Tuning an antibody Fv against GTPase Der

A tyrosine on one strand of GTPase Der, from a Deltaproteobacteria bacterium, lay among other aromatic side chains at the site studied here. The site also took in a helix carrying an aspartate, the loop leading into that helix, and a phenylalanine from a second helix.

Target sequence, possibly a single domain of the protein: MSANNALRVTTGALNDLLAHATARVQPPSDKGKRLKIYYITQPSTRPPTFVCFVNKKELFHFSYQRYLENQIRESFGLSGTPVRIIARERGE

Starting Fv: VH: EVQLQQSGPELEKPGASVKISCMASGYTFTNSAINWVKQSNGKSLEWIGNIFPGFGDTRYNQKFKDKATLTVDKSSSTAYMQLKSLTSEDSAVYYCARDRAVNSSSDDGIYWGQGTSVTVSS VL: DIVMTQSPATLSVTPGDRVSLSCRASQSVLSYLHWYQQKSHESPRLLIKYASESVIPSRFSGSGSGSDFTLSINSVEPEDVGVYYCQNTGIGSVTFGSGTKLEIK

A model of the two together, with the target as the first chain:
Amino acid sequence: MSANNALRVTTGALNDLLAHATARVQPPSDKGKRLKIYYITQPSTRPPTFVCFVNKKELFHFSYQRYLENQIRESFGLSGTPVRIIARERGE
Amino acid sequence: EVQLQQSGPELEKPGASVKISCMASGYTFTNSAINWVKQSNGKSLEWIGNIFPGFGDTRYNQKFKDKATLTVDKSSSTAYMQLKSLTSEDSAVYYCARDRAVNSSSDDGIYWGQGTSVTVSS
Amino acid sequence: DIVMTQSPATLSVTPGDRVSLSCRASQSVLSYLHWYQQKSHESPRLLIKYASESVIPSRFSGSGSGSDFTLSINSVEPEDVGVYYCQNTGIGSVTFGSGTKLEIK
């Protein structure tokens, strides 16, 4: 049974995770510009879906997205649950 | 250093609306969510919702979705909560509270305003 | 919503006592639990974050994970009078316990 598929977490917990995750593994940089993730929220479930608001979506490299997915799964007990991360910029 | 200064007490009649302010200082206003909490009878604490000033993103407790509206004014570093269609059940102390700053390893504190008393009398 | 149940409702103690306050969640909140102290006519004050992380070195310590949590006060002082709340801060909506009132005999 995938009760985890419906898990909702608070924005406070997500942004605490984000602070620890980005301190542990620095976000990537490309062409002199470093990825900044301003905050993260969870707009929906089934599956758990997270939105990261960023400075530039192009800097949100797939390997870093996978890192954040794994951090979310570990921190909220979502092992084996697909999670989805979407990057958005200001105004989107 | 971080301070949340709330507006003063409100006395209102049933059916009115009230707007409570929470002025933030000592940090970058757009870097932290502001939560709102209701305390009834000096004891019961209920989370109303939050707003992230950087993007205006809001989240509401389902119980308060039709009662409260959260807004910000970035130029004055002030968060607002409007309560509409007041009843005696809305009489309470209301707090604003800041989550930790995002994108900061050192600013991880949680801070509360002093509270705003709202009294709805018939 | 996750219901946070605190016990006892009121605890009357003598200065110097070691006391424990209980908080139980209706579903696991993992370690996403904060403890607050609220003195009369004051806003809540954060004591413990994430079940066991003390905000300021003090006589207060927190333990537990999942559904069962404890706030311990090593040696109660008269200034500790107040109401203590646990808060689910991470799972579902934010929810608070009903509080434990600590008073001095």

Binder residues are marked HC (heavy chain) or LC (light chain), and unmarked residues belong to the target. Numbering runs sequentially along each chain rather than following an antibody scheme. All structures and outcomes were computed from models of the complex, not measured.

At the outset, CDR-H2 covered that tyrosine, Y39, while CDR-H3 reached N15 and D16. CDR-L1 rested against F76, and CDR-L3 made backbone hydrogen bonds with R8 and T10. Each trial was built on, and compared with, the best design so far, called the working design.

The first trial combined HC R100->P in CDR-H3 with LC Y32->F in CDR-L1. The arginine had formed a salt bridge with D16, and the tyrosine had lain against A13 and F76. Predicted affinity fell sharply, and the complex could not be modelled reliably. Proline removes the charge and constrains the backbone, making it the likelier cause, though the two swaps were not separated.

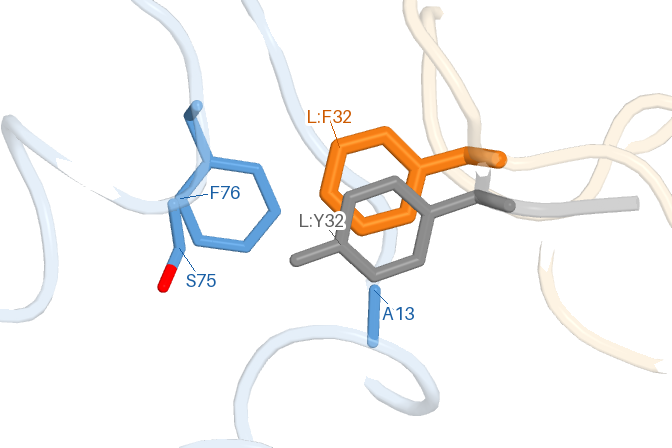
LC Y32->F near A13, S75 and F76, with the old side chain gray, the new one orange and target residues blue. Only one of the repeated predictions is pictured each time, with dashes for its possible hydrogen bonds; the text counts only contacts that most of the models share.

Next, HC R100->Y replaced the same partner of D16, while LC L30->K replaced a CDR-L1 leucine that touched F76. The pair was predicted to be severely damaging, with no dependable placement of the Fv. Either swap could have been responsible: tyrosine cannot form a salt bridge, and lysine brings a charge to a greasy contact.

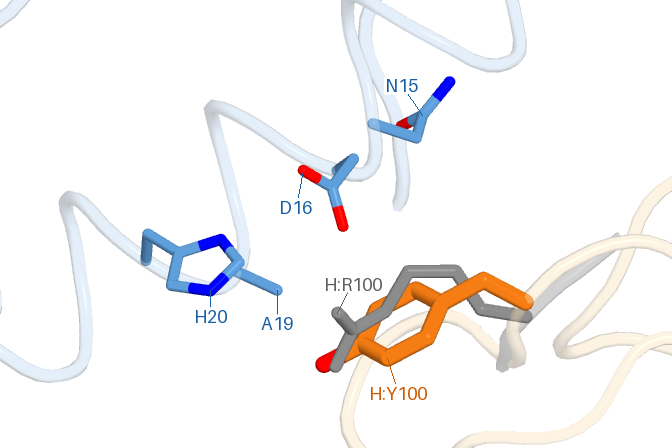
HC R100->Y overlaid on the earlier pose, near N15, D16, A19 and H20.

LC G90->E altered a CDR-L3 glycine whose backbone was hydrogen-bonded to the backbone of T10. It came out far behind in the prediction, and the binding arrangement became uncertain. Where two main chains approach so closely, there was probably little room for a long, charged side chain.

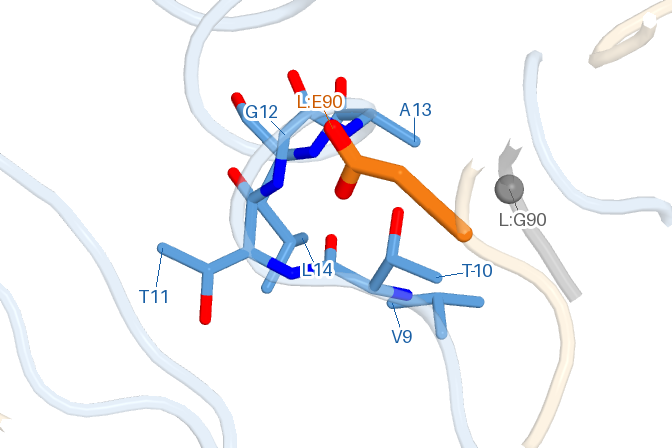
LC G90->E overlaid on the earlier pose, beside the stretch from V9 to L14.

HC F55->Q changed a CDR-H2 ring that had nestled among Y38, Y39, F53 and R90. This swap was expected to hurt. Glutamine still touched Y39 and F53 and hydrogen-bonded to the G91 backbone, but it no longer lay against Y38 or R90. HC V102 picked up Y39, and HC R59 lost its hydrogen bond to T41. The new contacts apparently did not repay the reduced coverage of this patch.

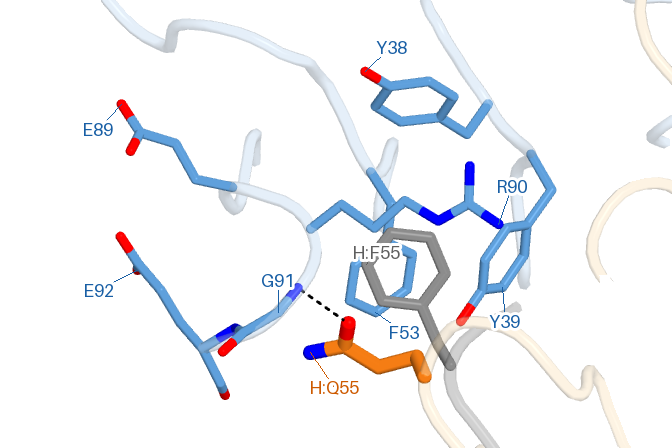
HC F55->Q among Y38, Y39, F53 and R90.

The following trial took the same ring off that patch with HC F55->R, and repeated LC Y32->F beside A13 and F76. In the prediction it scored below the working design, still the starting Fv. The arginine touched Y39 and F53 and hydrogen-bonded to Y39 and the R90 backbone, but lost Y38. HC R59 shifted from T41 toward R8 and V9, and HC F52 reached T11. Because LC F32 kept the tyrosine's contacts, suspicion fell mainly on the arginine, which also brought positive charge near R90.

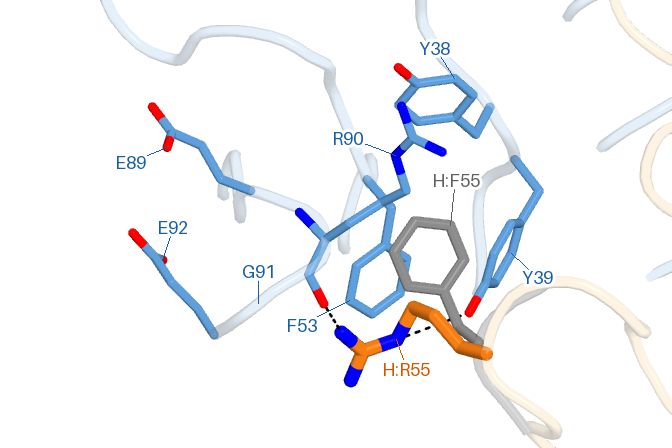
HC F55->R among Y38, Y39, F53 and R90.

LC I91->F enlarged a CDR-L3 residue that had only grazed F76 and the loop from L7 to T10. Predicted affinity rose, and this variant became the working design. The ring settled against L7, V9 and F76. It probably filled a hydrophobic hollow that the shorter isoleucine had left largely open.

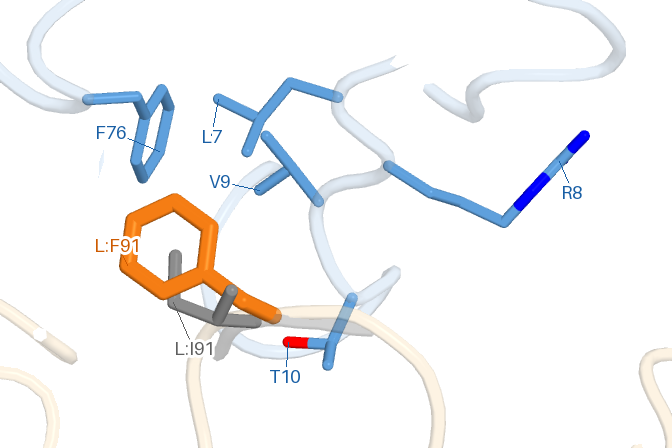
LC I91->F beside L7, R8, V9, T10 and F76.

LC F91->P then replaced that ring between L7, V9 and F76. The prediction put it far behind. Proline merely brushed L7 and R8, and a new contact between LC V94 and T10 did not compensate. The hollow was presumably left empty, and proline may also have distorted the loop.

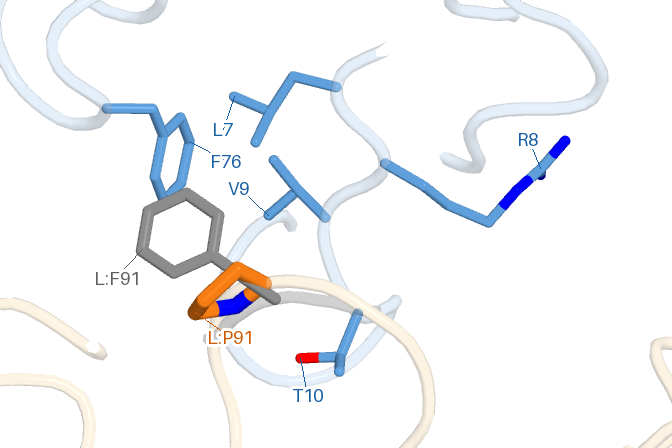
LC F91->P beside L7, R8, V9, T10 and F76.

HC D99->S changed a CDR-H3 aspartate that had only a glancing contact with G12. This swap was expected to hurt badly, and no trustworthy complex emerged. The target contacts did not explain so large an effect. The aspartate may have held CDR-H3 in shape, positioning its neighbor HC R100.

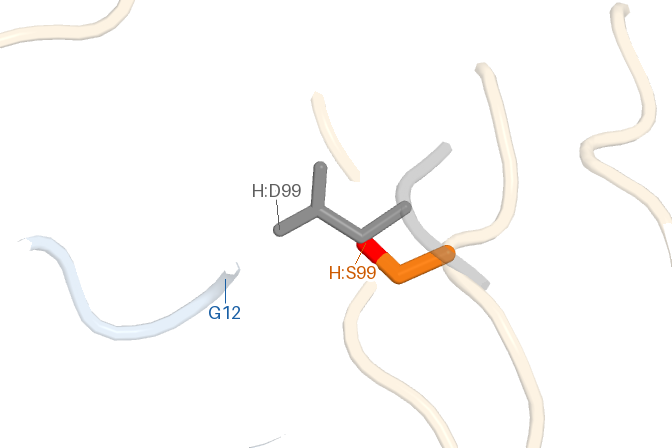
HC D99->S near G12.

LC G90->P returned to the glycine that paired with the T10 backbone. Predicted affinity dropped steeply, leaving the position of the Fv unresolved. Proline lacks a backbone NH and permits few backbone angles, either of which could have broken the pairing.

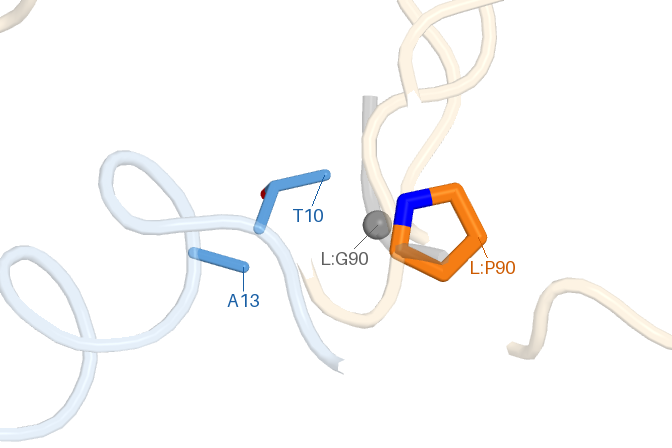
LC G90->P overlaid on the earlier pose, near T10 and A13.

LC Y50->R swapped a CDR-L2 tyrosine that had leaned on D16 and hydrogen-bonded to it. It was predicted to be tolerated, with no clear gain, so the tyrosine stayed. Arginine formed a salt bridge with D16, seemingly an even trade. A further positive charge may have added little because HC R100 already paired with that carboxylate.

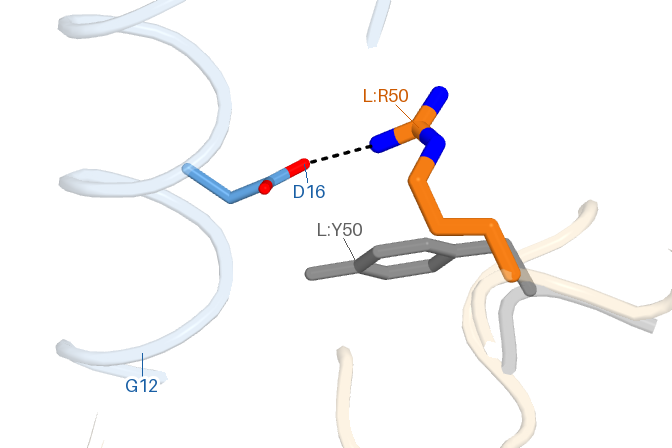
LC Y50->R near G12 and D16.

HC G54->L in CDR-H2 was tried together with LC S93->P in CDR-L3. The glycine had lightly touched R90, and the serine had made no lasting contact with the target. The pair was predicted to be advantageous, and both swaps joined LC F91 in the working design. Leucine lay against Y38 and Y39, HC F52 gained T11 and HC V102 gained Y39, although HC R59 lost its hydrogen bond to T41. Proline stayed off the target. Better burial of the tyrosines and a stiffer CDR-L3 were both plausible reasons, and neither swap was tested alone.

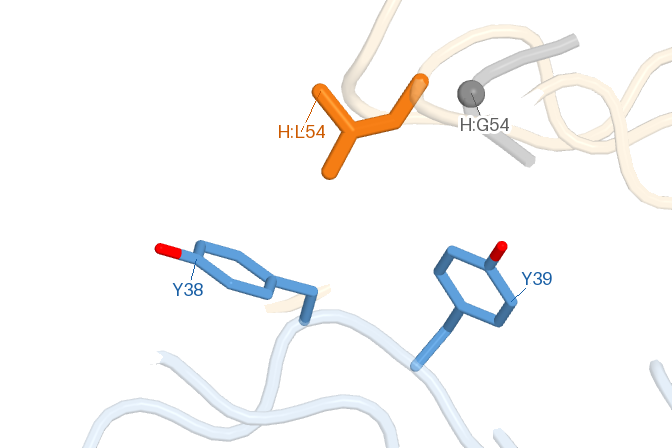
HC G54->L beside Y38 and Y39.

Another trial paired HC D57->N, at a CDR-H2 residue touching Y39, with HC R100->D, at the salt bridge to D16. It scored far below the working design in the prediction. HC D100 made no stable target contact, as might be expected of an acid facing an acid, and HC N57 moved to F53. CDR-H2 shifted more widely, with HC L54 and HC F55 both losing Y39, although HC A33 gained it. Charge reversal was the likelier cause, but the asparagine may have contributed.

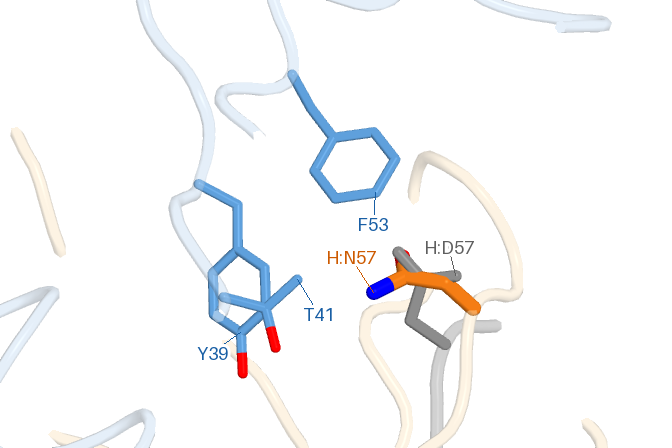
HC D57->N near Y39, T41 and F53.

LC V29->I lengthened a CDR-L1 residue that had no persistent contact with the target. Predicted affinity was essentially unchanged, and valine was kept. Isoleucine did not engage the target either, so its extra carbon probably had nothing to offer the interface.

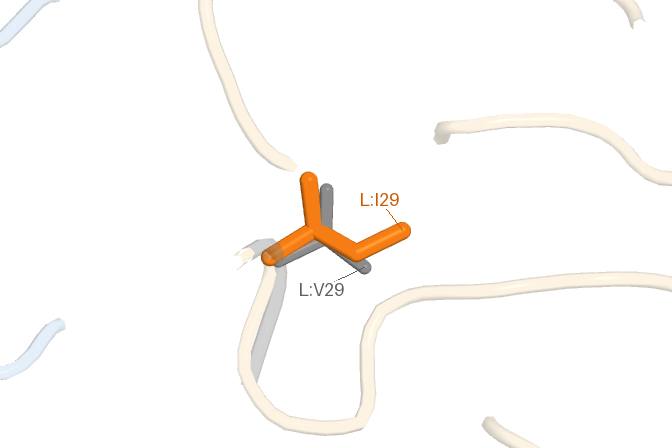
LC V29->I, with no target residue close enough to be drawn.

HC F52->I in CDR-H2 came with LC Y32->P. The phenylalanine had spanned T11, N15, Y39 and T41. The tyrosine had touched A13 and F76 and, by this stage, hydrogen-bonded to the S75 backbone. Together the swaps were predicted to be highly damaging, and the model offered no credible binding arrangement. Each removed a broad aromatic surface, and proline may also have bent CDR-L1, so the loss could not be assigned to just one.

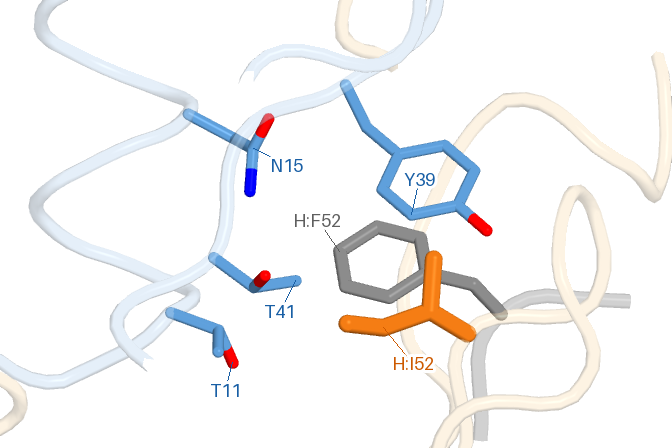
HC F52->I overlaid on the earlier pose, among T11, N15, Y39 and T41.

HC F55->E replaced the ring among Y38, Y39, F53 and R90, while LC G90->S replaced the glycine paired with T10. The variant came out level in the prediction and was not carried forward. Glutamate touched Y39, F53 and R90 and hydrogen-bonded to the G91 backbone. Serine preserved the T10 pairing, suggesting that a small side chain could fit. LC T89 and HC R59 gained hydrogen bonds to T10 and the V9 backbone, respectively, while LC Y50 lost its bond to D16. Glutamate may have fared better than glutamine or arginine because its charge suited R90, or because HC L54 now covered Y38. The two swaps could also have offset each other.

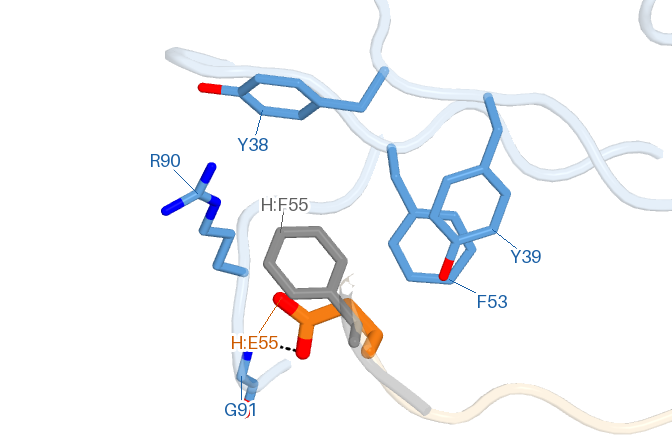
HC F55->E among Y38, Y39, F53, R90 and G91.

HC N103->S shortened a CDR-H3 residue that hydrogen-bonded to the I37 backbone, and LC F91->I undid the ring against L7, V9 and F76. Predicted affinity fell. Serine lost hold of the target, isoleucine retained only L7, and HC L54 slipped off Y39. The result agreed with the earlier preference for phenylalanine at LC 91, though the missing hydrogen bond may have shared the cost.

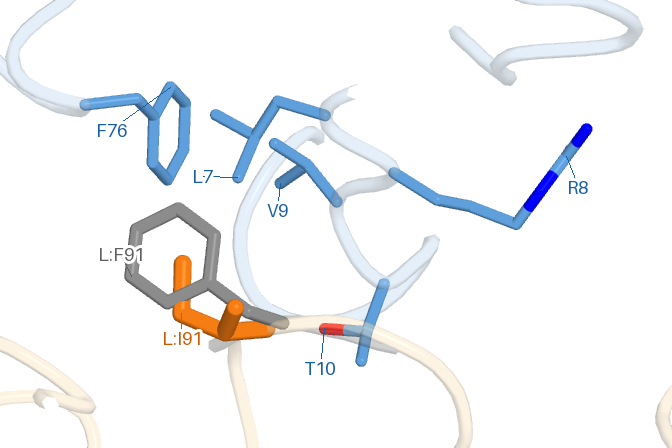
LC F91->I beside L7, R8, V9, T10 and F76.

The best design overall carried LC I91->F, HC G54->L and LC S93->P. It came out ahead of the starting Fv in the prediction, with a confidently modelled interface.

Final Fv: VH: EVQLQQSGPELEKPGASVKISCMASGYTFTNSAINWVKQSNGKSLEWIGNIFPLFGDTRYNQKFKDKATLTVDKSSSTAYMQLKSLTSEDSAVYYCARDRAVNSSSDDGIYWGQGTSVTVSS VL: DIVMTQSPATLSVTPGDRVSLSCRASQSVLSYLHWYQQKSHESPRLLIKYASESVIPSRFSGSGSGSDFTLSINSVEPEDVGVYYCQNTGFGPVTFGSGTKLEIK

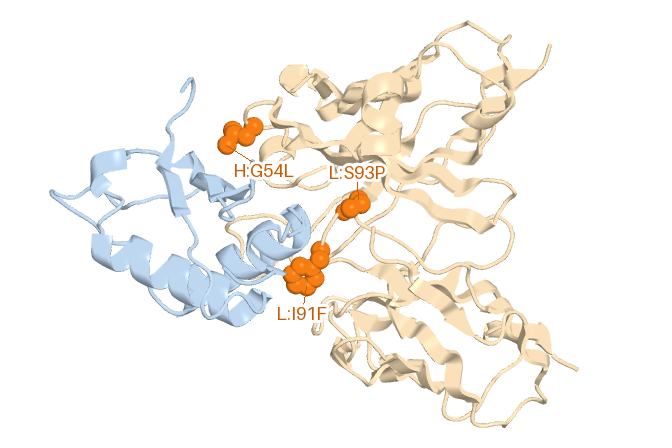
The whole final complex, with the target pale blue, the binder pale orange and side chains that differ from the start as orange spheres.

The predictions favored a binder that covered both hydrophobic patches of this target. For L7, V9 and F76, the clearest preference was a large ring at LC 91 over isoleucine or proline, with LC L30 and an aromatic LC 32 also meeting F76. Around Y38, Y39 and F53, they favored HC F52, HC L54 and HC F55, though the evidence for the first two came from paired swaps, including the one that added LC P93. Glutamate appeared a workable alternative at HC 55 in the presence of HC L54 and LC S90.

Between the patches, the models favored a positive partner for D16 at HC 100, although that arginine was never swapped alone, and accepted tyrosine or arginine at LC 50. They also favored keeping HC D99, the HC N103 hydrogen bond to I37, and a small LC 90, glycine or perhaps serine, for backbone pairing with T10. The choices they argued against were glutamate or proline at LC 90, proline at LC 91, glutamine or arginine at HC 55, and an acid facing D16.